The target is an NAD(P)-binding domain-containing protein from Actinomycetes, possibly a single domain of it.

Target sequence: MGDVTDAVDVQHAAAGQDAAISAAVDLAVPAHDFFTSSSRALATGLAKAGVRRLVVVGVSSILPGASGAPLMDEPGFPDEYRSFCLGHAAGLDVLRACELDWVYVAPAGDFDHDGARTGRYRIAEHGDSASRIGYADFAIALLDEIEEPRRHHCTVSVE

Starting binder: KRKIKRMKIRIYYFDDDDVEEEEEDLPFDNDDDDDEVDVDVEIDIDKDNGTIIISLTISSPKGTLRILIFSTLDKGDSVNPLLLLLLLLLDDN

Co-folded model of the target and the binder:
């Protein structure tokens, strides 16, 4: 069974694969520990398996909004989510230091859990806490970065 | 952008040896052009920790693309990315 925080498990799962997407979360573990451990395991395990392209599903809260500050620093952001968001940021820092061809793709704001597929998305200039995207349209953005990589070693806000 | 000719889904539950297999053939289209793909999905689910490992294989006359996906079982407000990927692929037909 695969544990995304275990580099050997990642390497075994990645054998024969062309690319990887990580959307894993573990709320039973402190977010800092989970996202740094999983990012390290992905960096090591994927590289050893010969998988270079990694798309990470991220959160909008750590990405800059219109002011240039992260959305989690905007008024009204719930304090209870802050440590989870900082965990995501710590995991991203690990990715920034690794050799993989990674991209961190997040909604510009949040998911519309009931959103119907429209077949379209766009790359936003910055995060926007009011922006919504359906999961199906978001998945198109992920697959596009796998099939035709256009963004590398950066964060992307999608709406 | 992608037109699915056939999709085969296999689901494995860790430590149960249970296998659920679903095969869904999309509307008949006997044209073998370069835009049509076969999709194979293998899902390994660990019920104890909620980890999902997905192997997505997209096969066409132009080649094969193999995508590894790490995900998590739905825990409250989280969404299962596998279901969304499957809905995306099915909705294109």
């Amino acid at each position: 069974m695969g544990d995304v925080t275990d580099a050997v498990d990642v390497q075994h799962a990645a054998a024969g694969q062309d690319a990887a997407i990580s959307a894993a979360v573990d709320l039973a573990v402190p977010a800092h520990d989970f996202f740094t451990s999983s990012s390290r395991a992905l960096a090591t395990g994927l590289a050893k398996a010969g998988v270079r392209r990694l798309v990470v599903v991220g959160v909008s809260s750590i990405l800059p909004g219109a002011s240039g500050a992260p959305l989690m620093d905007e008024p009204g952001f719930p304090d209870e989510y802050r440590s989870f968001c900082l965990g995501h940021a710590a995991g991203l820092d690990v990715l920034r230091a690794c050799e993989l061809d990674w991209v961190y793709v997040a909604p510009a704001g949040d998911f519309d859990h009931d959103g119907a597929r429209t077949g379209r998305y766009r790359i936003a200039e910055h995060g926007d806490s009011a922006s919504r995207i359906g999961y199906a349209d978001f998945a198109i953005a992920l697959l596009d970065e796998i099939e035709e990589p256009r963004r590398h070693h950066c964060t992307v806000s999608v709406e | 952008k992608r037109k699915i000719k056939r999709m085969k889904i296999r689901i494995y539950y860790f430590d149960d040896d249970d296998v659920e297999e679903e095969e869904e053939d999309l509307p008949f289209d006997n044209d073998d052009d370069d835009d049509e793909v076969d999709v194979d999905v293998e899902i390994d689910i660990d019920k104890d920790n909620g980890t999902i490992i997905i192997s997505l294989t997209i096969s066409s006359p132009k080649g094969t693309l193999r995508i590894l996906i790490f995900s998590t079982l739905d825990k409250g407000d989280s969404v299962n990315p596998l279901l969304l990927l499957l809905l995306l692929l099915l909705d294109d037909n």

Every structure here, and every verdict on whether a mutation helps, harms or preserves binding, is computed rather than measured.

## Positions 53, 85 and 92

Would a binder with alanine in place of Ile53, methionine in place of Leu85 and tyrosine in place of Asp92 bind less well than the starting design? No, it is predicted to bind about as well, so the start remains the running best.

The small Ala53 nearly loses touch with the target's Gly2 and Ala13. On the binder's helix, Met85 trades the target's Ala139 and Leu143 for Tyr135 and Ala136, while Tyr92 settles against the target's Arg117. Gains and losses may cancel.

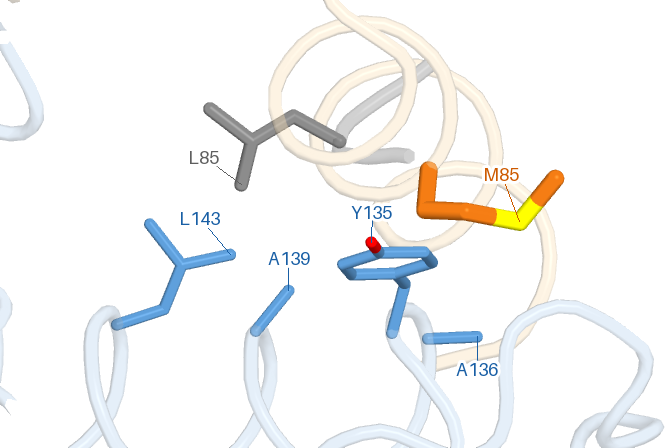
Methionine in place of Leu85 near the target's Tyr135, Ala136, Ala139 and Leu143, with the old side chain gray, the new one orange and target residues blue. Here and below, any dashes link polar atoms that lie close in one sampled model; the text goes by what most predictions agree on, which may be fewer bonds.

## Positions 70 and 71

Is tyrosine in place of Phe70, with asparagine in place of Ser71, beneficial, detrimental or neutral? The prediction is strongly detrimental.

The binder's Phe70 sits on a strand that pairs with the target's backbone, its ring against the target's Val4, Val10, Ala13 and Leu42. A hydroxyl may be unwelcome in so greasy a spot, but the variant has no reliable pose, and either mutation could be responsible.

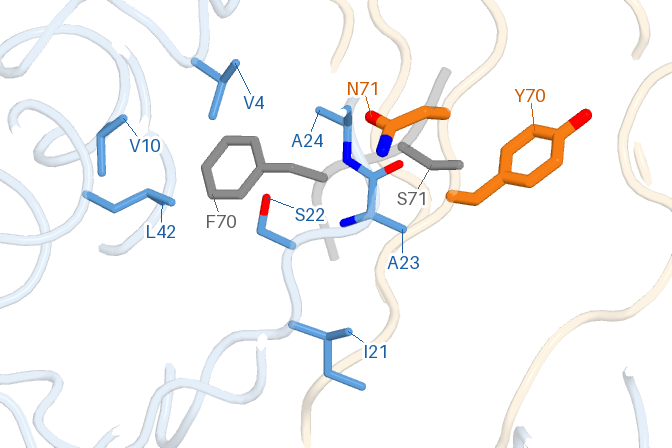
Tyr70 and Asn71, laid onto the earlier design's pose, near the target's Val4, Val10, Ala23 and Leu42.

## Positions 66, 70, 88 and 91

Are tryptophan in place of Arg66, tyrosine in place of Phe70, phenylalanine in place of Leu88 and asparagine in place of Asp91 favourable for binding? They are predicted to be very unfavourable.

Again no trustworthy pose emerges. The binder's Leu88 had rested on the target's Ile140 and Leu143, and neutral Asn91 cannot keep Asp91's salt bridge to the target's Arg117. Tyr70 is a recurring suspect, though it comes with company.

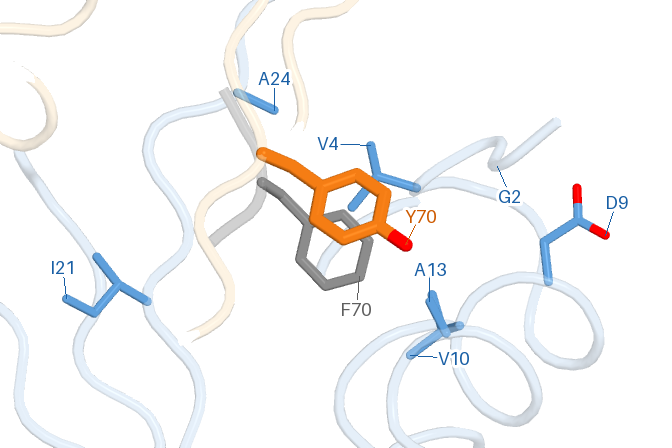
Tyr70, laid onto the earlier design's pose, near the target's Val4, Val10, Ala13 and Ile21.

## Positions 26, 44 and 51

Would phenylalanine in place of Leu26, lysine in place of Asp44 and asparagine in place of Thr51 weaken binding? No, predicted binding improves, and this variant becomes the running best.

The binder's Lys44 lies against the target's Met1, which Asp44 only grazed, perhaps because lysine offers a longer hydrocarbon stem. Asn51 just brushes the target's N-terminus, and position 26 makes no lasting contact either way. Elsewhere, the binder's Leu65 reaches the target's Ile146. No single mutation can claim the gain.

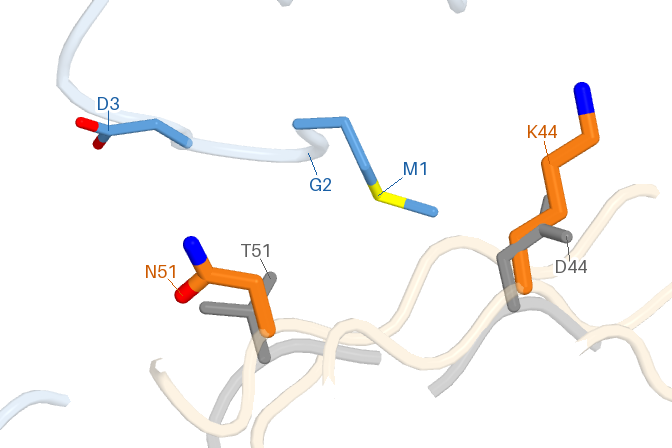
Asn51 and Lys44 beside the target's Met1, Gly2 and Asp3.

## Positions 2, 67, 68 and 69

Do tyrosine in place of Arg2, leucine in place of Ile67, tyrosine in place of Leu68 and methionine in place of Ile69 help, hurt or change nothing? They badly hurt predicted binding.

With no dependable pose, only the old contacts offer clues. The binder's Arg2 formed salt bridges with the target's Asp144 and Glu147, which tyrosine cannot do. Both isoleucines touched the target's Ile21, and their branched shape suits a strand. Leu68 nestled among the target's Ala13, Ala14, Gln17 and Ala20, where a ring may fit poorly.

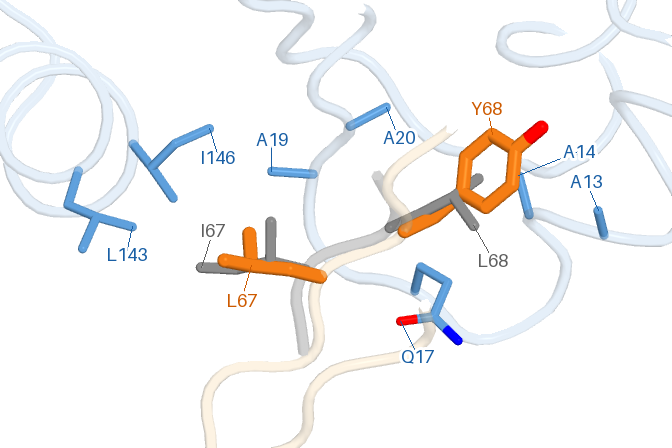
Tyr68 and Leu67 with the target's Ala13, Ala14, Gln17, Ala20 and Ile146.

## Positions 14, 68, 69 and 85

Is binding favoured by isoleucine in place of Phe14, arginine in place of Leu68, leucine in place of Ile69 and methionine in place of Leu85? No, the computed effect is unfavourable.

The binder's Arg68 keeps the strand pairing and hydrogen-bonds to the backbone of the target's Ala13, but gives up Ala14 and Ala20. Ile14 mostly lets go of the target's Met1. These losses seem to outweigh Met85's new packing on the target's Tyr135, Phe138 and Ala139.

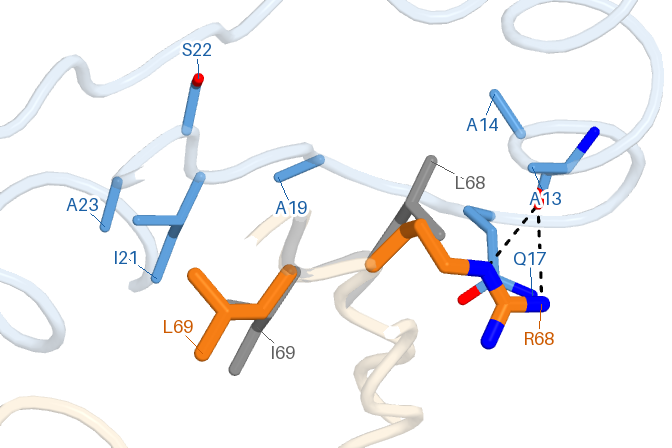
Arg68 and Leu69 near the target's Ala13, Ala14, Gln17 and Ile21.

## Positions 1, 44 and 90

Would the variant with methionine in place of Lys1, phenylalanine in place of Lys44 and valine in place of Leu90 bind less well? No, about as well in the prediction, so the running best stands.

The binder's first residue swaps a salt bridge with the target's Asp144 for packing on Leu143, possibly an even trade. Phe44 covers the target's Met1 as lysine did, and position 90 stays clear of the target.

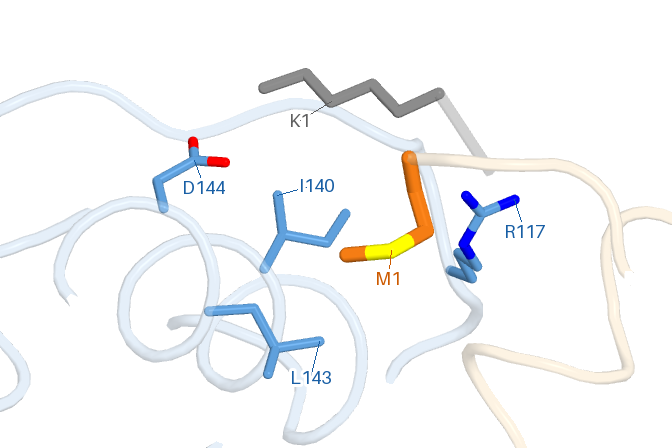
Methionine in place of Lys1 near the target's Leu143 and Asp144.

## Positions 44 and 89

Are leucine in place of Lys44 and valine in place of Leu89 beneficial, detrimental or neutral? They are predicted to be neutral and are not kept.

Leu44 also lies on the target's Met1, suggesting that this contact needs hydrocarbon more than charge. The binder's position 89 has no stable target contact with either side chain.

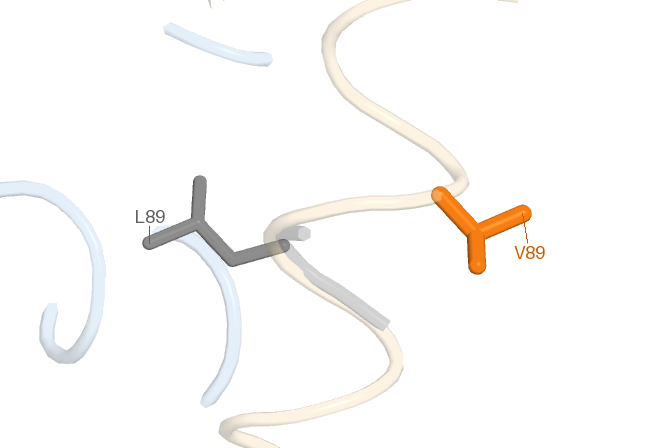
Valine in place of Leu89, with the old binder laid onto the new pose and no target residue close enough to draw.

## Positions 74, 75, 81 and 84

Are asparagine in place of Asp74, serine in place of Lys75, leucine in place of Pro81 and alanine in place of Leu84 favourable or unfavourable? The prediction is favourable, making this the running best.

None of the old residues held a steady contact, and all the new ones do. In the binder's loop, Asn74 hydrogen-bonds to the target's Asp26, which aspartate would tend to repel, and to Leu27's backbone, while Ser75 rests on the target's Val25 and Leu27.

On the binder's helix, Leu81 meets a hydrophobic patch formed by the target's Val57, Phe111, Tyr135 and Phe138, and Ala84 tucks against the same tyrosine. Removing proline may also steady the helix. The credit belongs to the set.

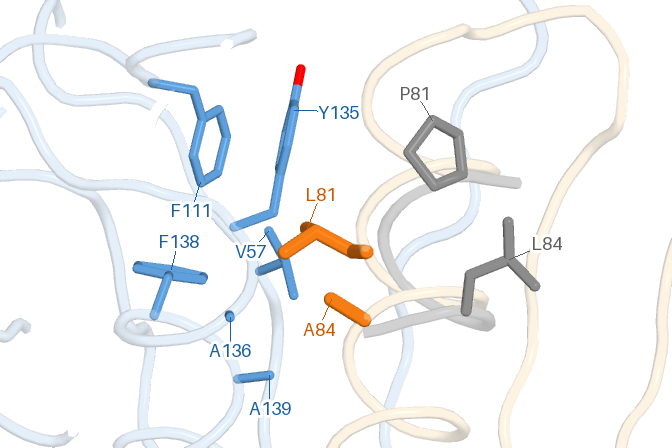
Leu81 and Ala84 near the target's Val57, Phe111, Tyr135 and Phe138, with the old binder laid onto the new pose.

## Positions 67, 70 and 93

Would lysine in place of Ile67, tyrosine in place of Phe70 and methionine in place of Asn93 lower predicted binding? Yes, by a wide margin.

The binder's Lys67 leaves the target's hydrophobic Ile21 and Ile146 for Gly16 and Gln17. Tyr70 abandons the target's Val4, Val10 and Leu42 for Ile21 and Ala23, and loses its backbone pairing too. Met93 has no firm contact. Disruption of the paired strand is the likely cause.

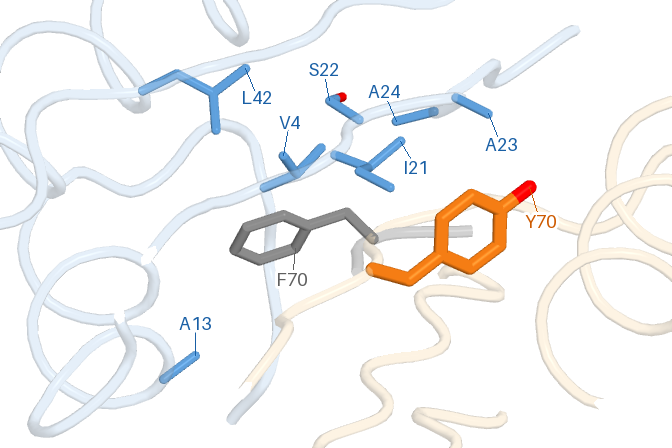
Tyr70 with the target's Val4, Ile21, Ala23 and Leu42.

## Positions 66 and 77

Do tyrosine in place of Arg66 and serine in place of Asp77 help, hurt or make no difference? They are predicted to hurt.

The binder's Tyr66 preserves the backbone hydrogen bonds to the target's Asp18 and Ala19, though it removes a positive charge near that aspartate. Ser77 loses Asp77's packing on the target's Phe111 and Tyr135, along with the hydrogen bond to Tyr135. That is the more visible loss, but neither mutation is tried alone.

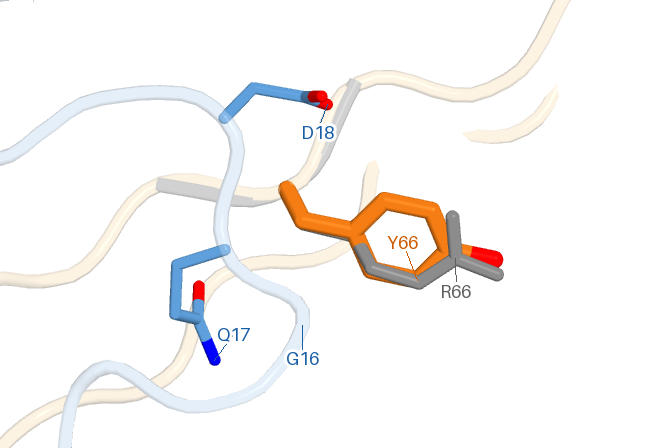
Tyr66 beside the target's Gly16, Gln17 and Asp18.

## Positions 65, 66, 68 and 93

Is binding favoured by glutamate in place of Leu65, lysine in place of Arg66, glycine in place of Leu68 and histidine in place of Asn93? No, the modelled effect is strongly unfavourable.

Gly68 keeps the strand pairing but has no side chain to cover the target's Ala13, Ala14 and Ala20. Glu65 brings a negative charge near the target's Glu147, Lys66 drops the backbone bond to the target's Ala19, and His93 makes only glancing contact. Lost packing and repulsion probably both count.

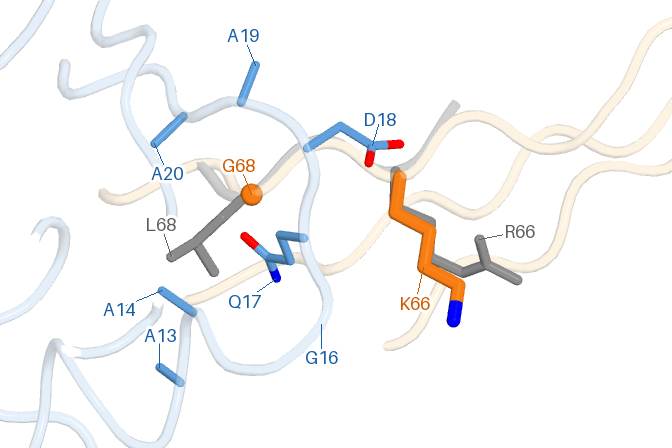
Gly68 and Lys66 near the target's Ala13, Ala14, Gln17, Asp18 and Ala20.

## Positions 67, 69 and 88

Would threonine in place of Ile67, asparagine in place of Ile69 and aspartate in place of Leu88 leave the binder weaker? Yes, far weaker in the prediction.

Thr67 and Asn69 still touch the target's Ile21, but now with polar groups. Asp88 gains a salt bridge to the target's Arg117 while surrendering leucine's contacts with Ala139, Ile140 and Leu143. The charge pair apparently cannot make up for the lost hydrophobic surface.

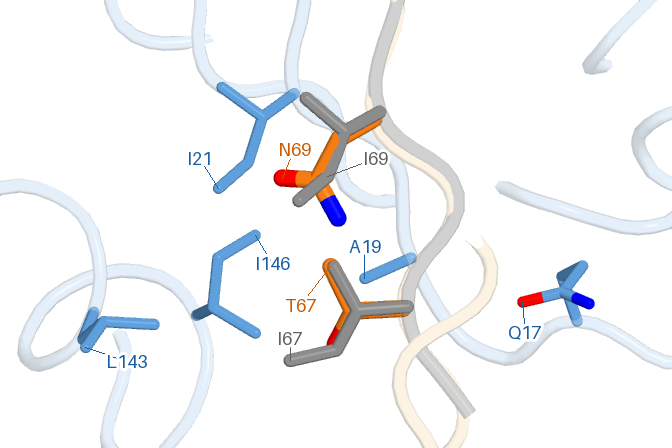
Thr67 and Asn69 near the target's Ile21, Leu143 and Ile146.

## Positions 1, 67, 68 and 69

Are tyrosine in place of Lys1, tryptophan in place of Ile67, valine in place of Leu68 and valine in place of Ile69 beneficial, detrimental or neutral? The computed result is detrimental.

Both valines keep their predecessors' partners, though with less bulk, and Tyr1 hardly reaches the target. Trp67 leaves the target's Ile21 and spreads over Ala19, Leu143 and Ile146, while the binder's Asn74 and Ser75 lose the target's Leu27. Being hydrophobic seems insufficient here without the matching shape.

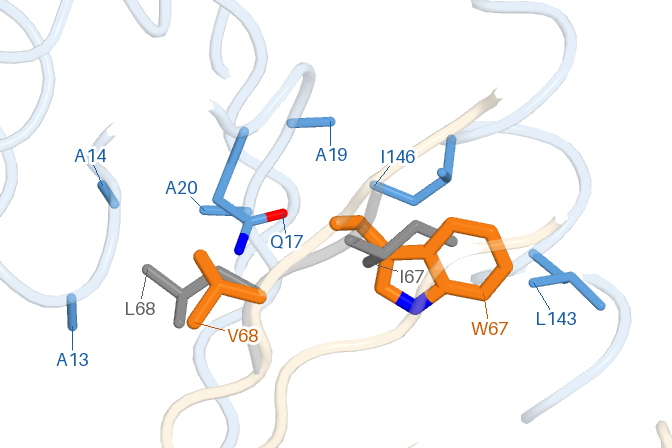
Val68 and Trp67 with the target's Ala13, Ala19, Ala20, Leu143 and Ile146.

## Positions 64, 68 and 78

Are lysine in place of Thr64, glutamate in place of Leu68 and phenylalanine in place of Ser78 favourable or unfavourable? They are predicted to be unfavourable.

Like arginine earlier, Glu68 loses the target's Ala14 and Ala20, consistent with a site that prefers leucine's nonpolar tip. Phe78 replaces a hydrogen bond to the backbone of the target's Ala23 with simple packing, and Lys64 only skims the target's Asp18.

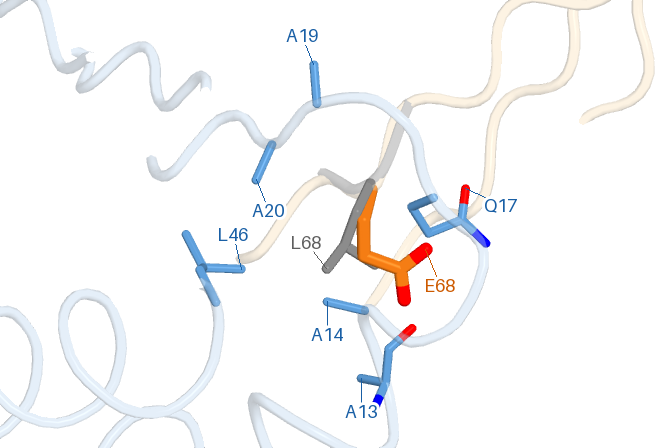
Glu68 near the target's Ala13, Ala14, Gln17 and Ala20.

## Positions 14 and 81

Would histidine in place of Phe14 and threonine in place of Leu81 bind less well than the running best? No, predicted binding is about level, and neither is kept.

His14 still lies on the target's Met1. The smaller Thr81 keeps the target's Phe138 and adds Ala23, but loses Val57, Phe111 and Tyr135. The binder's Leu85 picks up the target's Ile21 and Leu142, which may compensate.

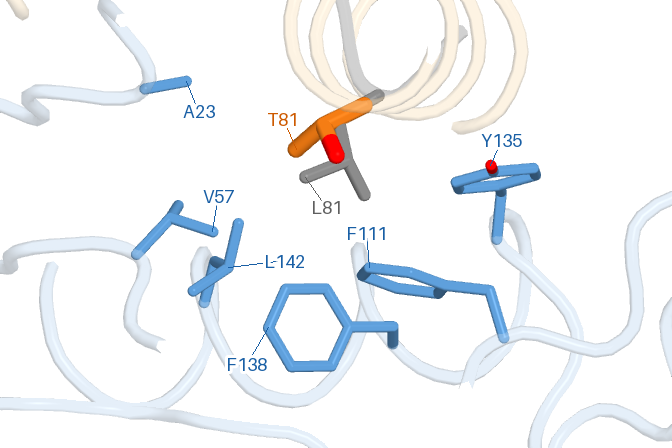
Thr81 near the target's Ala23, Val57, Phe111, Tyr135 and Phe138.

## Positions 71 and 81

Do glycine in place of Ser71 and isoleucine in place of Leu81 help, hurt or change nothing? They improve predicted binding, giving a new running best.

Ile81 touches the same hydrophobic patch as leucine, and Gly71, like serine, only grazes the target's Ala23 and Ala24, so their own contacts do not explain the gain. A small repositioning may contribute, since the binder's Thr72 now meets the target's Asp26, and Leu85 meets the target's Leu142.

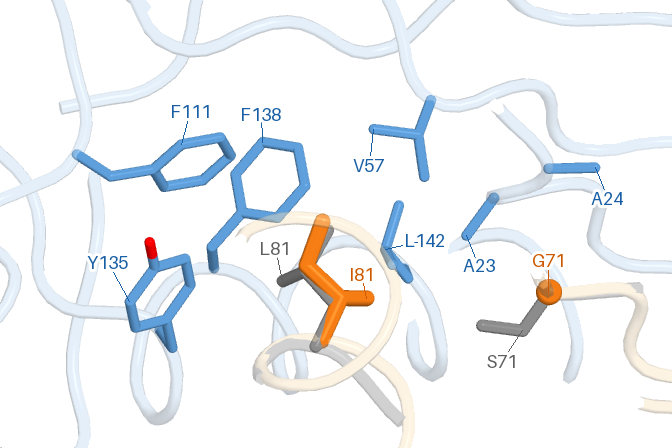
Ile81 and Gly71 near the target's Ala23, Ala24, Val57, Phe111, Tyr135 and Phe138.

## The resulting design

That variant is the best overall, with a confidently modelled interface and far better predicted binding than the start. It carries forward Phe26, Lys44, Asn51, Gly71, Asn74, Ser75, Ile81 and Ala84.

Final binder: KRKIKRMKIRIYYFDDDDVEEEEEDFPFDNDDDDDEVDVDVEIKIDKDNGNIIISLTISSPKGTLRILIFGTLNSGDSVNILLALLLLLLDDN

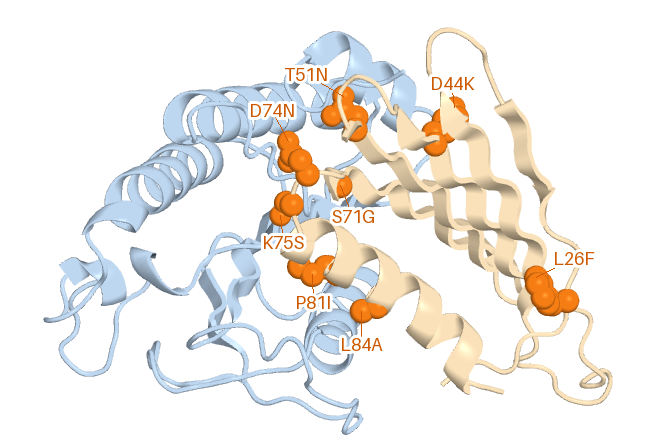
The whole final complex, with the target pale blue, the binder pale orange and side chains that differ from the start as orange spheres.

## What this target wants

The predictions favour a binder strand, residues 66 to 70, paired with the target's backbone between Asp18 and Ala24. Its side chains do best nonpolar and closely fitted: Ile67 and Ile69 on the target's Ile21, Leu68 among the target's Ala13, Ala14 and Ala20, and Phe70 against the target's Val4, Val10 and Leu42. Every variant altering any of these four fares worse, although each carries several mutations.

Beyond the strand, the predictions favour small, neutral polar residues at binder positions 74 and 75, facing the target's Val25 to Leu27. On the binder's helix, they favour a branched hydrophobic residue at 81, though threonine is tolerated, with Asp77 and Ala84 against the target's Tyr135 and Leu88 on the target's Ala139, Ile140 and Leu143. Position 44 is more forgiving, accepting lysine, leucine or phenylalanine against the target's Met1.

The changes to avoid, on these predictions, are tyrosine at binder position 70, polar or bulky replacements at 67 to 69, a shorter side chain at 68, and acidic residues at 65 or 88.